The chemical problem at this site on a bacterial polyketide cyclase is that greasy and charged groups lie side by side. Hydrophobic side chains from a helix and the neighbouring strands form a patch bordered by aspartates, glutamates and glutamines. Covering such a patch releases ordered water, but burying its polar neighbours without giving them partners costs energy.

The target sequence, which may be one domain of the protein, is: MWTTAETATTPLPRDRVWEAVRDLHTGALTYSGADGFELHGPFAVGTELTVTPEGQESIRSTIAVLEPGRTYADVTEFGDVRLTFRYDLEDGPGDDTAGEPAGTVVRYSLTIDGPGADAVGPELGPQISADFPESLAALLAESERRAGRSRLDA

The starting design is a 70-residue minibinder: MKFFSKRKDVAIALLIVLQYFDDLNAEEFLELAKKFLPHHHHHHHHHDTKTQIKEFKEFVREKLEEKKKK

Predicted structure:
């Protein structure tokens, strides 16, 4: 098994970040640098989706974990290896008893497992995850832009 | 961003090749990739990832056909 993760923070409430994660993976949200997503059924564990990385052939993936407001993961099989891409959302460092908004801590991770994982993980894992800092920053920047637009439209 | 996308694109494209061939495990795949990705290519003319992946698919197909023929 090979795994890596990137962590970032935002002042946004966790539910606003969750909306962006959901809308990205349902195809409702697109932005520069994001992969394309097309969901083939309800937003639920077991539903297939098509992932289209920029300039690439499409990949078939399946929703494996879905805890609204908390966790999204999908899994893709490539021969005898399995790649799991996962978002975990938590309230940020704050004092809820003091009434301070916590913000959100977002973890984006890749896990490579299966019989071929020891071969594939060290060789390809770093390349696959190289843009995680930038991808995560772009998601959070877009989430913040959407929150600003919603306040202005109100 | 451009540099990271190019490296990610290469790795994802290689995994798509692995998924395309049902009778190829990850170890066999990586060994073929290492044999195909030559260390002597001219940097200016052979950095086109789409072309290299197309050629790699043909290379894998040929090796799998040779395996079936014994």
């Amino acid at each position: 098994m090979w795994t890596t993760a990137e962590t970032a923070t935002t002042p946004l409430p966790r539910d606003r970040v969750w909306e962006a994660v959901r809308d990205l993976h349902t195809g409702a949200l697109t932005y520069s640098g994001a992969d394309g997503f097309e969901l083939h059924g309800p937003f639920a564990v077991g539903t297939e989706l098509t992932v289209t990385p920029e300039g690439q052939e499409s990949i078939r993936s399946t929703i494996a974990v879905l805890e609204p407001g908390r966790t999204y993961a999908d899994v893709t099989e490539f021969g005898d290896v399995r790649l799991t891409f996962r978002y975990d959302l938590e309230d940020g460092p704050g004092d809820d008893t003091a009434g301070e908004p916590a913000g959100t801590v977002v973890r984006y991770s890749l896990t490579i497992d299966g019989p071929g994982a020891d071969a594939v993980g060290p060789e390809l894992g770093p390349q696959i995850s190289a843009d995680f800092p930038e991808s995560l920053a772009a998601l959070l920047a877009e989430s913040e832009r959407r929150a600003g637009r919603s306040r202005l439209d109100a | 961003m451009k540099f990271f996308s190019k490296r990610k694109d290469v790795a994802i494209a290689l995994l798509i090749v692995l998924q395309y061939f049902d009778d190829l495990n990850a170890e066999e795949f990586l060994e073929l990739a290492k044999k195909f990705l030559p260390h002597h290519h001219h940097h200016h003319h052979h950095h086109d990832t789409k072309t290299q992946i197309k050629e790699f698919k043909e290379f894998v197909r040929e090796k799998l056909e040779e395996k079936k023929k014994k």

All structures and binding outcomes here are computer predictions of the interface, not measurements. At the start, the binder's first helix lies across the target's I59, F78, L124 and I128, its second meets the target's A119, V120 and E123, and its third reaches the target's E57. Replacements are always in the binder, and each mutant is built on, and compared with, the best design so far.

The first mutant combines D9E, I12G, L14A and L15V. D9 and L14 only graze the target's Q56 and L124, respectively, while I12 rests on its Q56 and I128, and L15 on its F78, L124 and I128. The mutant ranks lower and is dropped. It has no reliable pose to inspect, but shrinking three hydrophobic side chains probably hollows out the binding face, and glycine may loosen the helix.

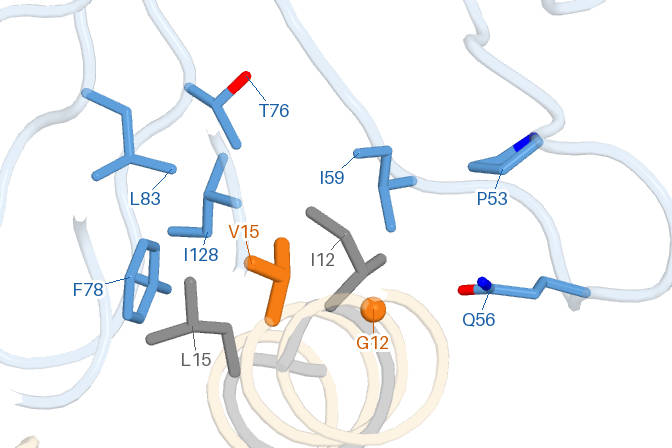
L15V and I12G near target Q56, F78 and I128, with old side chains gray, new ones orange and target residues blue. In every panel, a dashed line is a polar contact in that particular model; the text goes by what most predictions agree on, which may be fewer bonds.

Next come I16L and L30I. I16 lies against the target's E57 and I59, and L30 against its A119, V120 and E123. This pair ranks higher and becomes the best design so far. I30 keeps the same partners, while L16 trades target E57 for F78. Elsewhere, D9 settles against target Q56 and L15 leaves target I128. Leucine's different branching may suit the aromatic ring, and it favors a helix, though either replacement could be responsible.

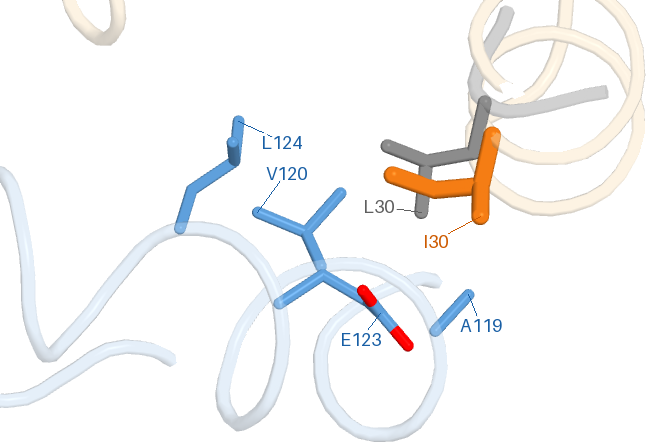
L30I beside target A119, V120, E123 and L124.

K8N, A11S, L16W and I30M are then made together. K8 forms a salt bridge with target D35 and touches I128 and D131, A11 also meets target I128, and L16 and I30 sit as just described. The result ranks lower. In a shifted pose, N8 has no stable partner and W16 loses target F78, although S11 hydrogen-bonds to target Q127 and M30 adds target L124. The lost charge pair and aromatic contact plausibly outweigh those additions.

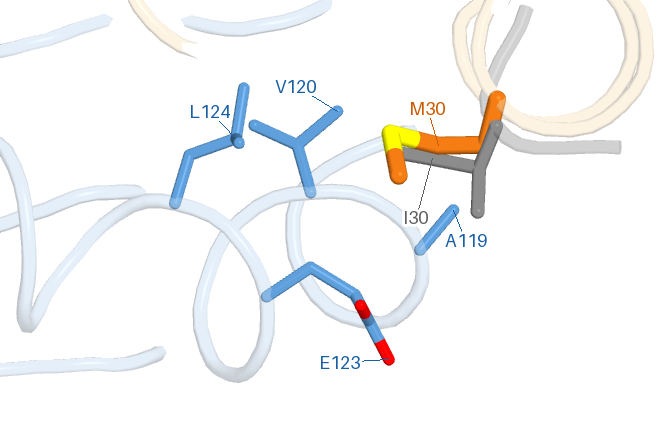
I30M with target A119, V120, E123 and L124.

Another mutant carries F4H, L16Y, A26H and E27L. F4 brushes target Q127 and E27 brushes target A119, while L16 spans the target's I59 and F78. A26 sits against target G116, its backbone hydrogen-bonded to target D80. This combination ranks far lower, and the binder cannot be placed with confidence. Rings at 16 and 26 may be too bulky for such close approaches.

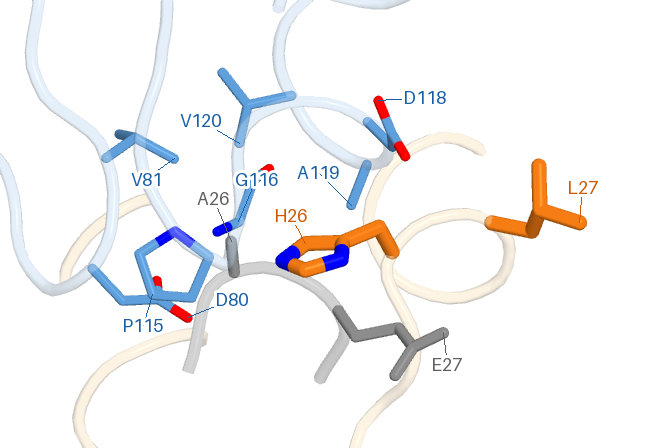
A26H and E27L laid onto the earlier design's pose, near target D80, G116 and A119.

F3L and K8F change one residue with no lasting target contact and one that pairs with the target's D35 while lying along its I128 and D131. The ranking falls a long way, and no dependable pose emerges. Losing the lysine is the likelier cause, since phenylalanine offers nothing to the nearby carboxylates, but F3L is not excluded.

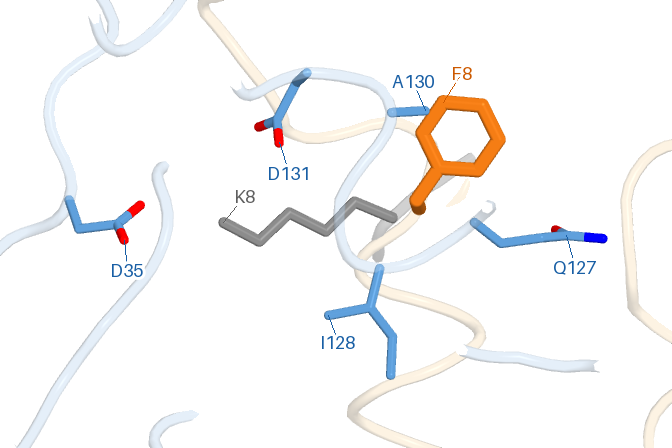
K8F among target D35, I128 and D131.

In K8Y, D9E, L15E and I30R, that lysine changes along with three other interface residues. D9 touches target Q56, L15 nestles among the target's F78, L83 and L124, and I30 covers its A119, V120 and E123. The mutant ranks far lower and has no trustworthy pose. Putting a carboxylate into the hydrophobic surroundings of position 15 is probably costly, on top of losing the salt bridge.

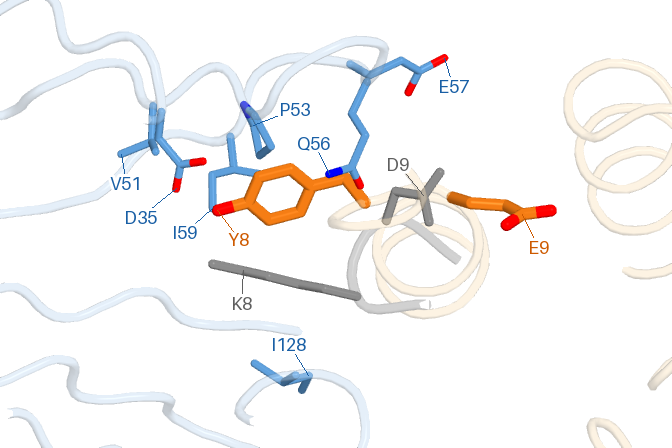
K8Y and D9E laid onto the earlier design's pose, near target D35, Q56 and I128.

The next set is F3L, F4A, I12L and L16V. F3 has no regular partner and F4 skims target Q127, whereas I12 contacts the target's I59 and I128, and L16 its I59 and F78. It ranks lower. L12 keeps both partners and A4 just reaches target A130, but V16 loses target I59. Valine's shorter reach and poorer helix propensity could explain the drop, as could removing the ring at 4.

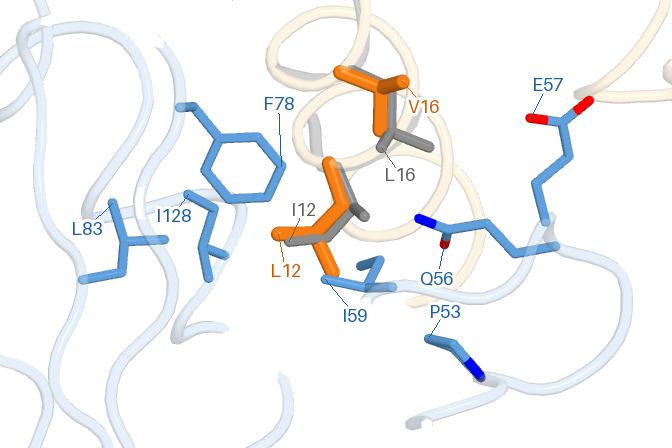
I12L and L16V facing target I59, F78 and I128.

D9S and L18Y alter residues that lean on the target's Q56 and F78, respectively. The mutant ranks higher, and both replacements are carried forward. S9 stays on Q56, and Y18 keeps F78 while adding a hydrogen bond to target D80. The pose shifts, bringing binder T49 and I53 onto target E57 and breaking the hydrogen bonds from Q19 to the target's E77 backbone and from A26 to its D80. Tyrosine seems suited to a spot where a ring adjoins a carboxylate, though removing a negative charge near an acidic surface may also help.

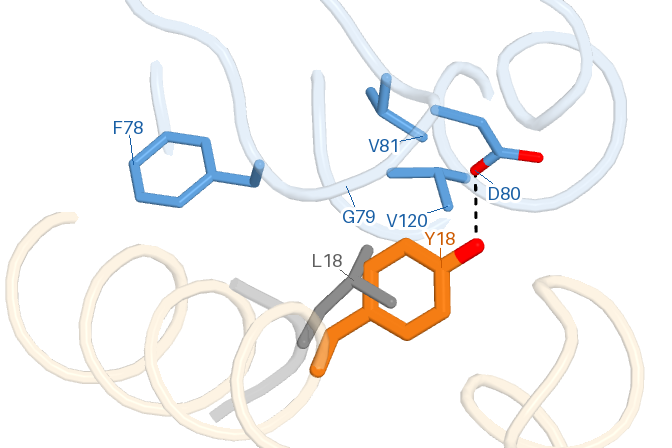
L18Y beside target F78, G79 and D80.

Near the N terminus, K2N and F3Q replace two residues that make no persistent contact with the target. The ranking is essentially unchanged, so neither is kept. N2 hydrogen-bonds to target E134 and R7 meets target Q127, while T49 leaves target E57. An exposed hydrogen bond probably gains little over the bonds to water that it displaces.

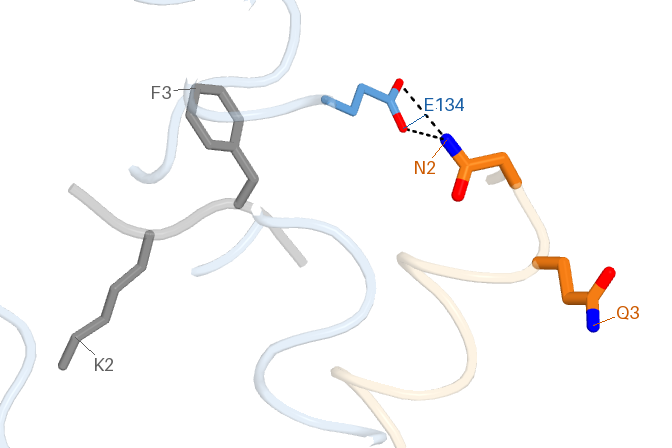
K2N and F3Q near target E134, with the old binder laid onto the new pose.

L16F and F29Y follow. L16 lies on the target's I59 and F78, and F29, in the second helix, on its V120 and L124. This mutant ranks far lower. F16 retains its partners, but Y29 makes no stable contact, and although the first helix gains some packing, binder T49, K50 and I53 all leave target E57. The added hydroxyl may be unwelcome against aliphatic side chains, or the larger ring at 16 may push the third helix away.

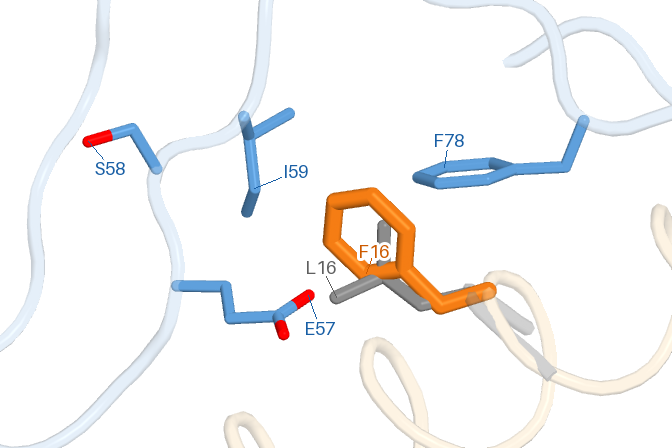
L16F with target E57, I59 and F78.

The next mutant brings together M1H, K2W, A11M and I30H. M1 and K2 have no fixed partners, A11 sits against target I128, and I30 now touches the target's A119, V120, E123 and L124. It ranks much lower, with no convincing placement. Methionine may crowd the space that alanine occupies, and histidine is probably too polar to stand in for isoleucine.

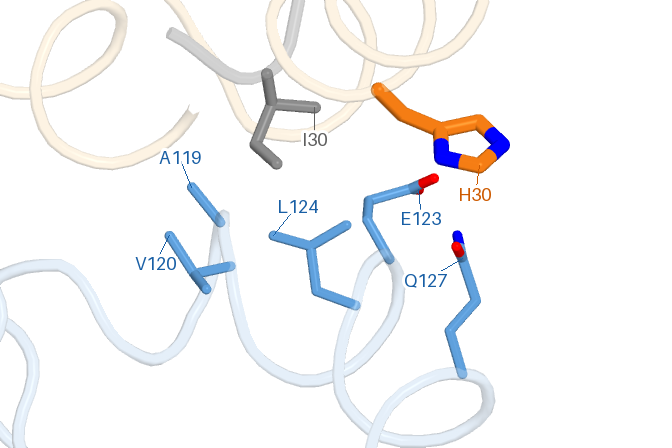
I30H laid onto the earlier design's pose, near target V120, E123 and L124.

F3Y, R7Q, K8N and A11L all fall early in the first helix. F3 is unengaged, R7 grazes the target's Q127 and A130, and K8 and A11 share target I128, with the lysine now paired to target D131. The result is a far lower rank. The binder shifts, N8 and L11 move from I128 to target Q127, and the second helix loses some packing. Again the salt bridge is gone, and extra bulk at 11 may add to the displacement.

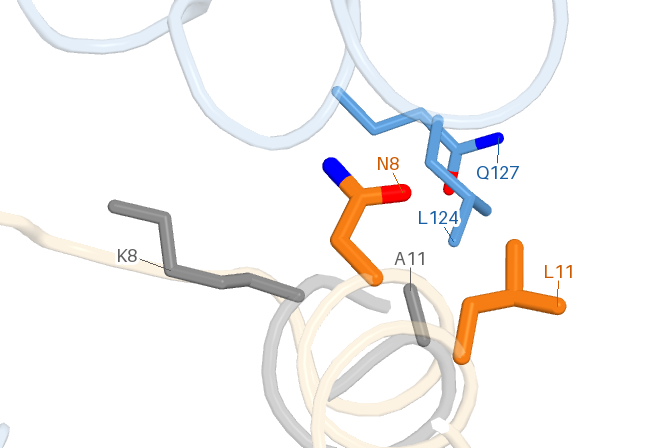
K8N and A11L near target L124 and Q127, with the old binder laid onto the new pose.

Q19D and T49V change a glutamine that touches target F78 and a third-helix threonine that touches target Q56 and E57. The mutant ranks level with the best design so far and is set aside. D19 keeps F78 and hydrogen-bonds to the backbone of target G79, while V49 holds only Q56. Small gains and losses at the rim may simply cancel.

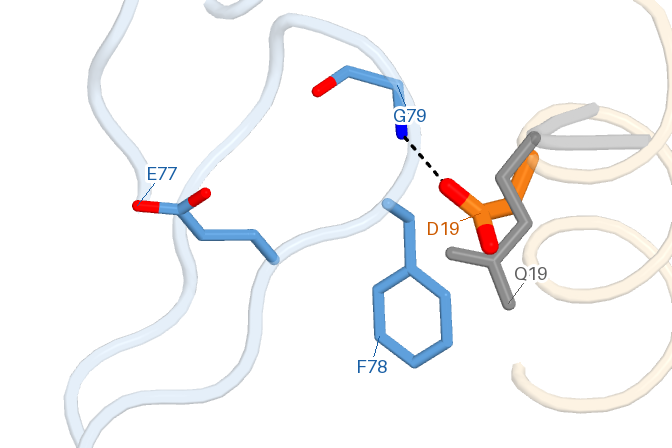
Q19D beside target E77, F78 and G79.

L16D and Y18K replace two residues on the target's F78, with L16 also touching its I59 and Y18 bonded to its D80. This pair ranks far lower. K18 forms a salt bridge with D80 but leaves F78, D16 loses I59, and in the shifted pose K8 no longer pairs with target D131. The new ion pair apparently cannot repay the lost packing and the cost of holding a carboxylate against an aromatic ring.

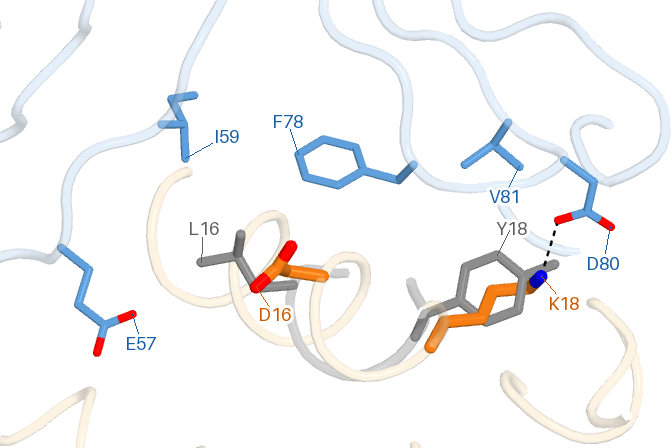
Y18K and L16D around target I59, F78 and D80.

With K2E, F3N, K8F and A11T, the first two positions lack steady partners, while K8 and A11 touch target I128 and K8 pairs with target D131. The mutant ranks far below the best design so far. The pose moves, and T11 gains packing and a hydrogen bond to target Q127, but F8 merely skims target Q56. Removing two lysines and adding a glutamate probably makes the binder a poorer electrostatic match for this acidic surface.

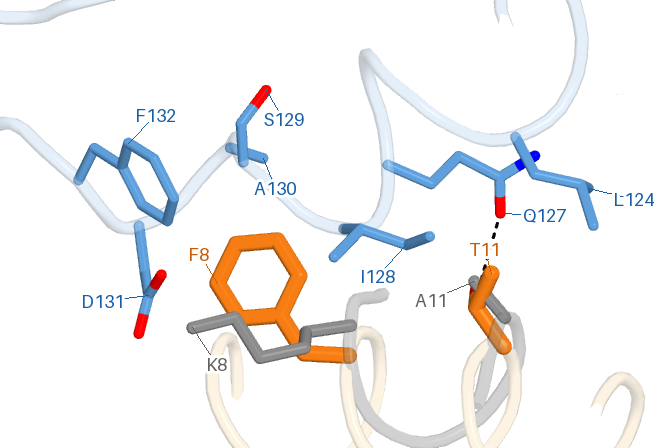
K8F and A11T near target Q127, I128 and D131.

Then come I12L, A13G, Q19A and K50I. I12 at this stage only brushes the target's I59 and F78, A13 has no regular contact, Q19 rests on target F78, and K50 on target E57. The mutant ranks higher, and all four replacements are kept. L12 sits firmly against the target's I59, F78 and I128, and L15 picks up target L83. A19 still touches F78, G13 and I50 only graze the target, and T49 and I53 release its E57. Fuller central packing is a plausible reason, but I12L also appeared in a lower-ranking mutant, so it cannot be credited alone.

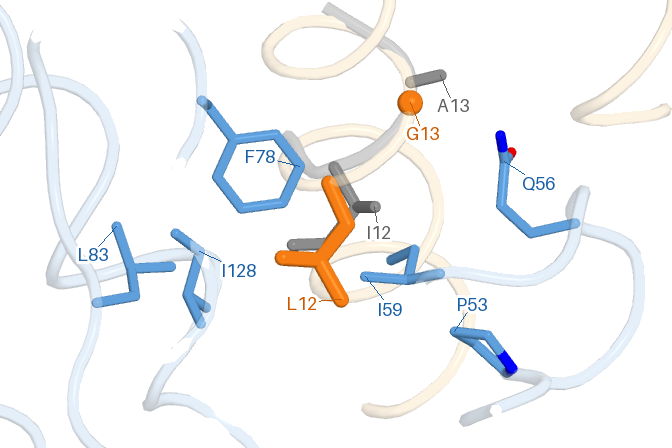
I12L and A13G with target Q56, I59, F78 and I128.

F4L, K6L, S9N and H42K are made on that design. F4 now lies across the target's A130, D131 and E134, and S9 touches its Q56 and hydrogen-bonds to its E54 backbone. K6 and the loop residue H42 have no lasting contacts. The rank stays about the same, and the mutant is not adopted. N9 preserves the E54 bond and adds a backbone hydrogen bond with Q56, while L4 disengages and R7 leaves target Q127. Either these effects offset each other or such peripheral contacts matter little.

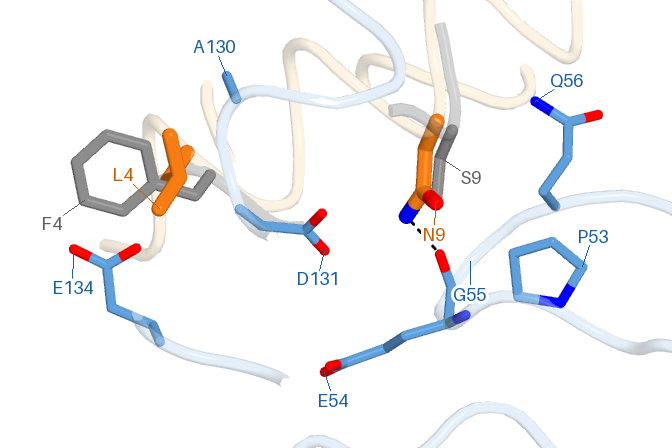
F4L and S9N near target E54, Q56, D131 and E134.

The best design overall carries D9S, I12L, A13G, I16L, L18Y, Q19A, L30I and K50I. It ranks far higher than the start, and its interface is predicted with confidence.

Its sequence is: MKFFSKRKSVALGLLLVYAYFDDLNAEEFIELAKKFLPHHHHHHHHHDTITQIKEFKEFVREKLEEKKKK

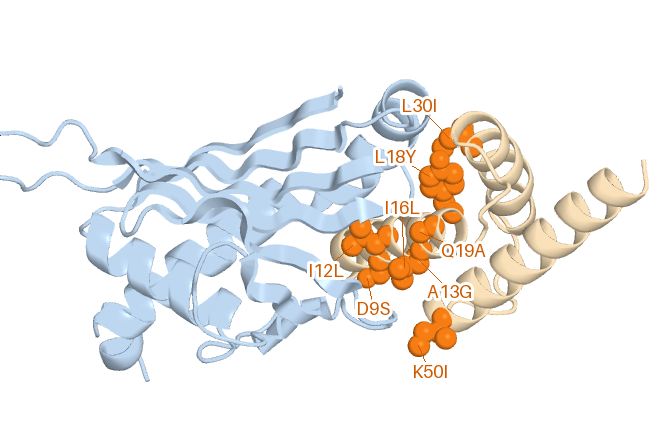
The whole final complex, with the target pale blue, the binder pale orange and side chains that differ from the start as orange spheres.

What the predictions favor against this target is a helix with an aliphatic centre and well-placed polar groups at its ends. Leucines at binder positions 12, 15 and 16 cover the target's I59, F78, L83, L124 and I128, with a small alanine beside them at 11. From the second helix, F29 and I30 extend that cover over the target's V120, and A26 fits close to its G116. At one end, lysine at 8 lays its chain on target I128 and offers its charge to target D35 or D131; every mutant lacking it ranks lower, though each has other changes too. At the other end, tyrosine at 18 combines packing on target F78 with a hydrogen bond to target D80. A neutral polar residue at 9 suits the target loop around Q56.

The predictions disfavor combinations that put acids at 15 or 16, aromatic rings or valine at 16, histidine or arginine at 30, or larger residues at 11. Positions 2 to 4 and 19 appear more tolerant, and extra hydrogen bonds around the rim are not expected to strengthen binding enough to make up for a disturbed hydrophobic centre or a missing lysine.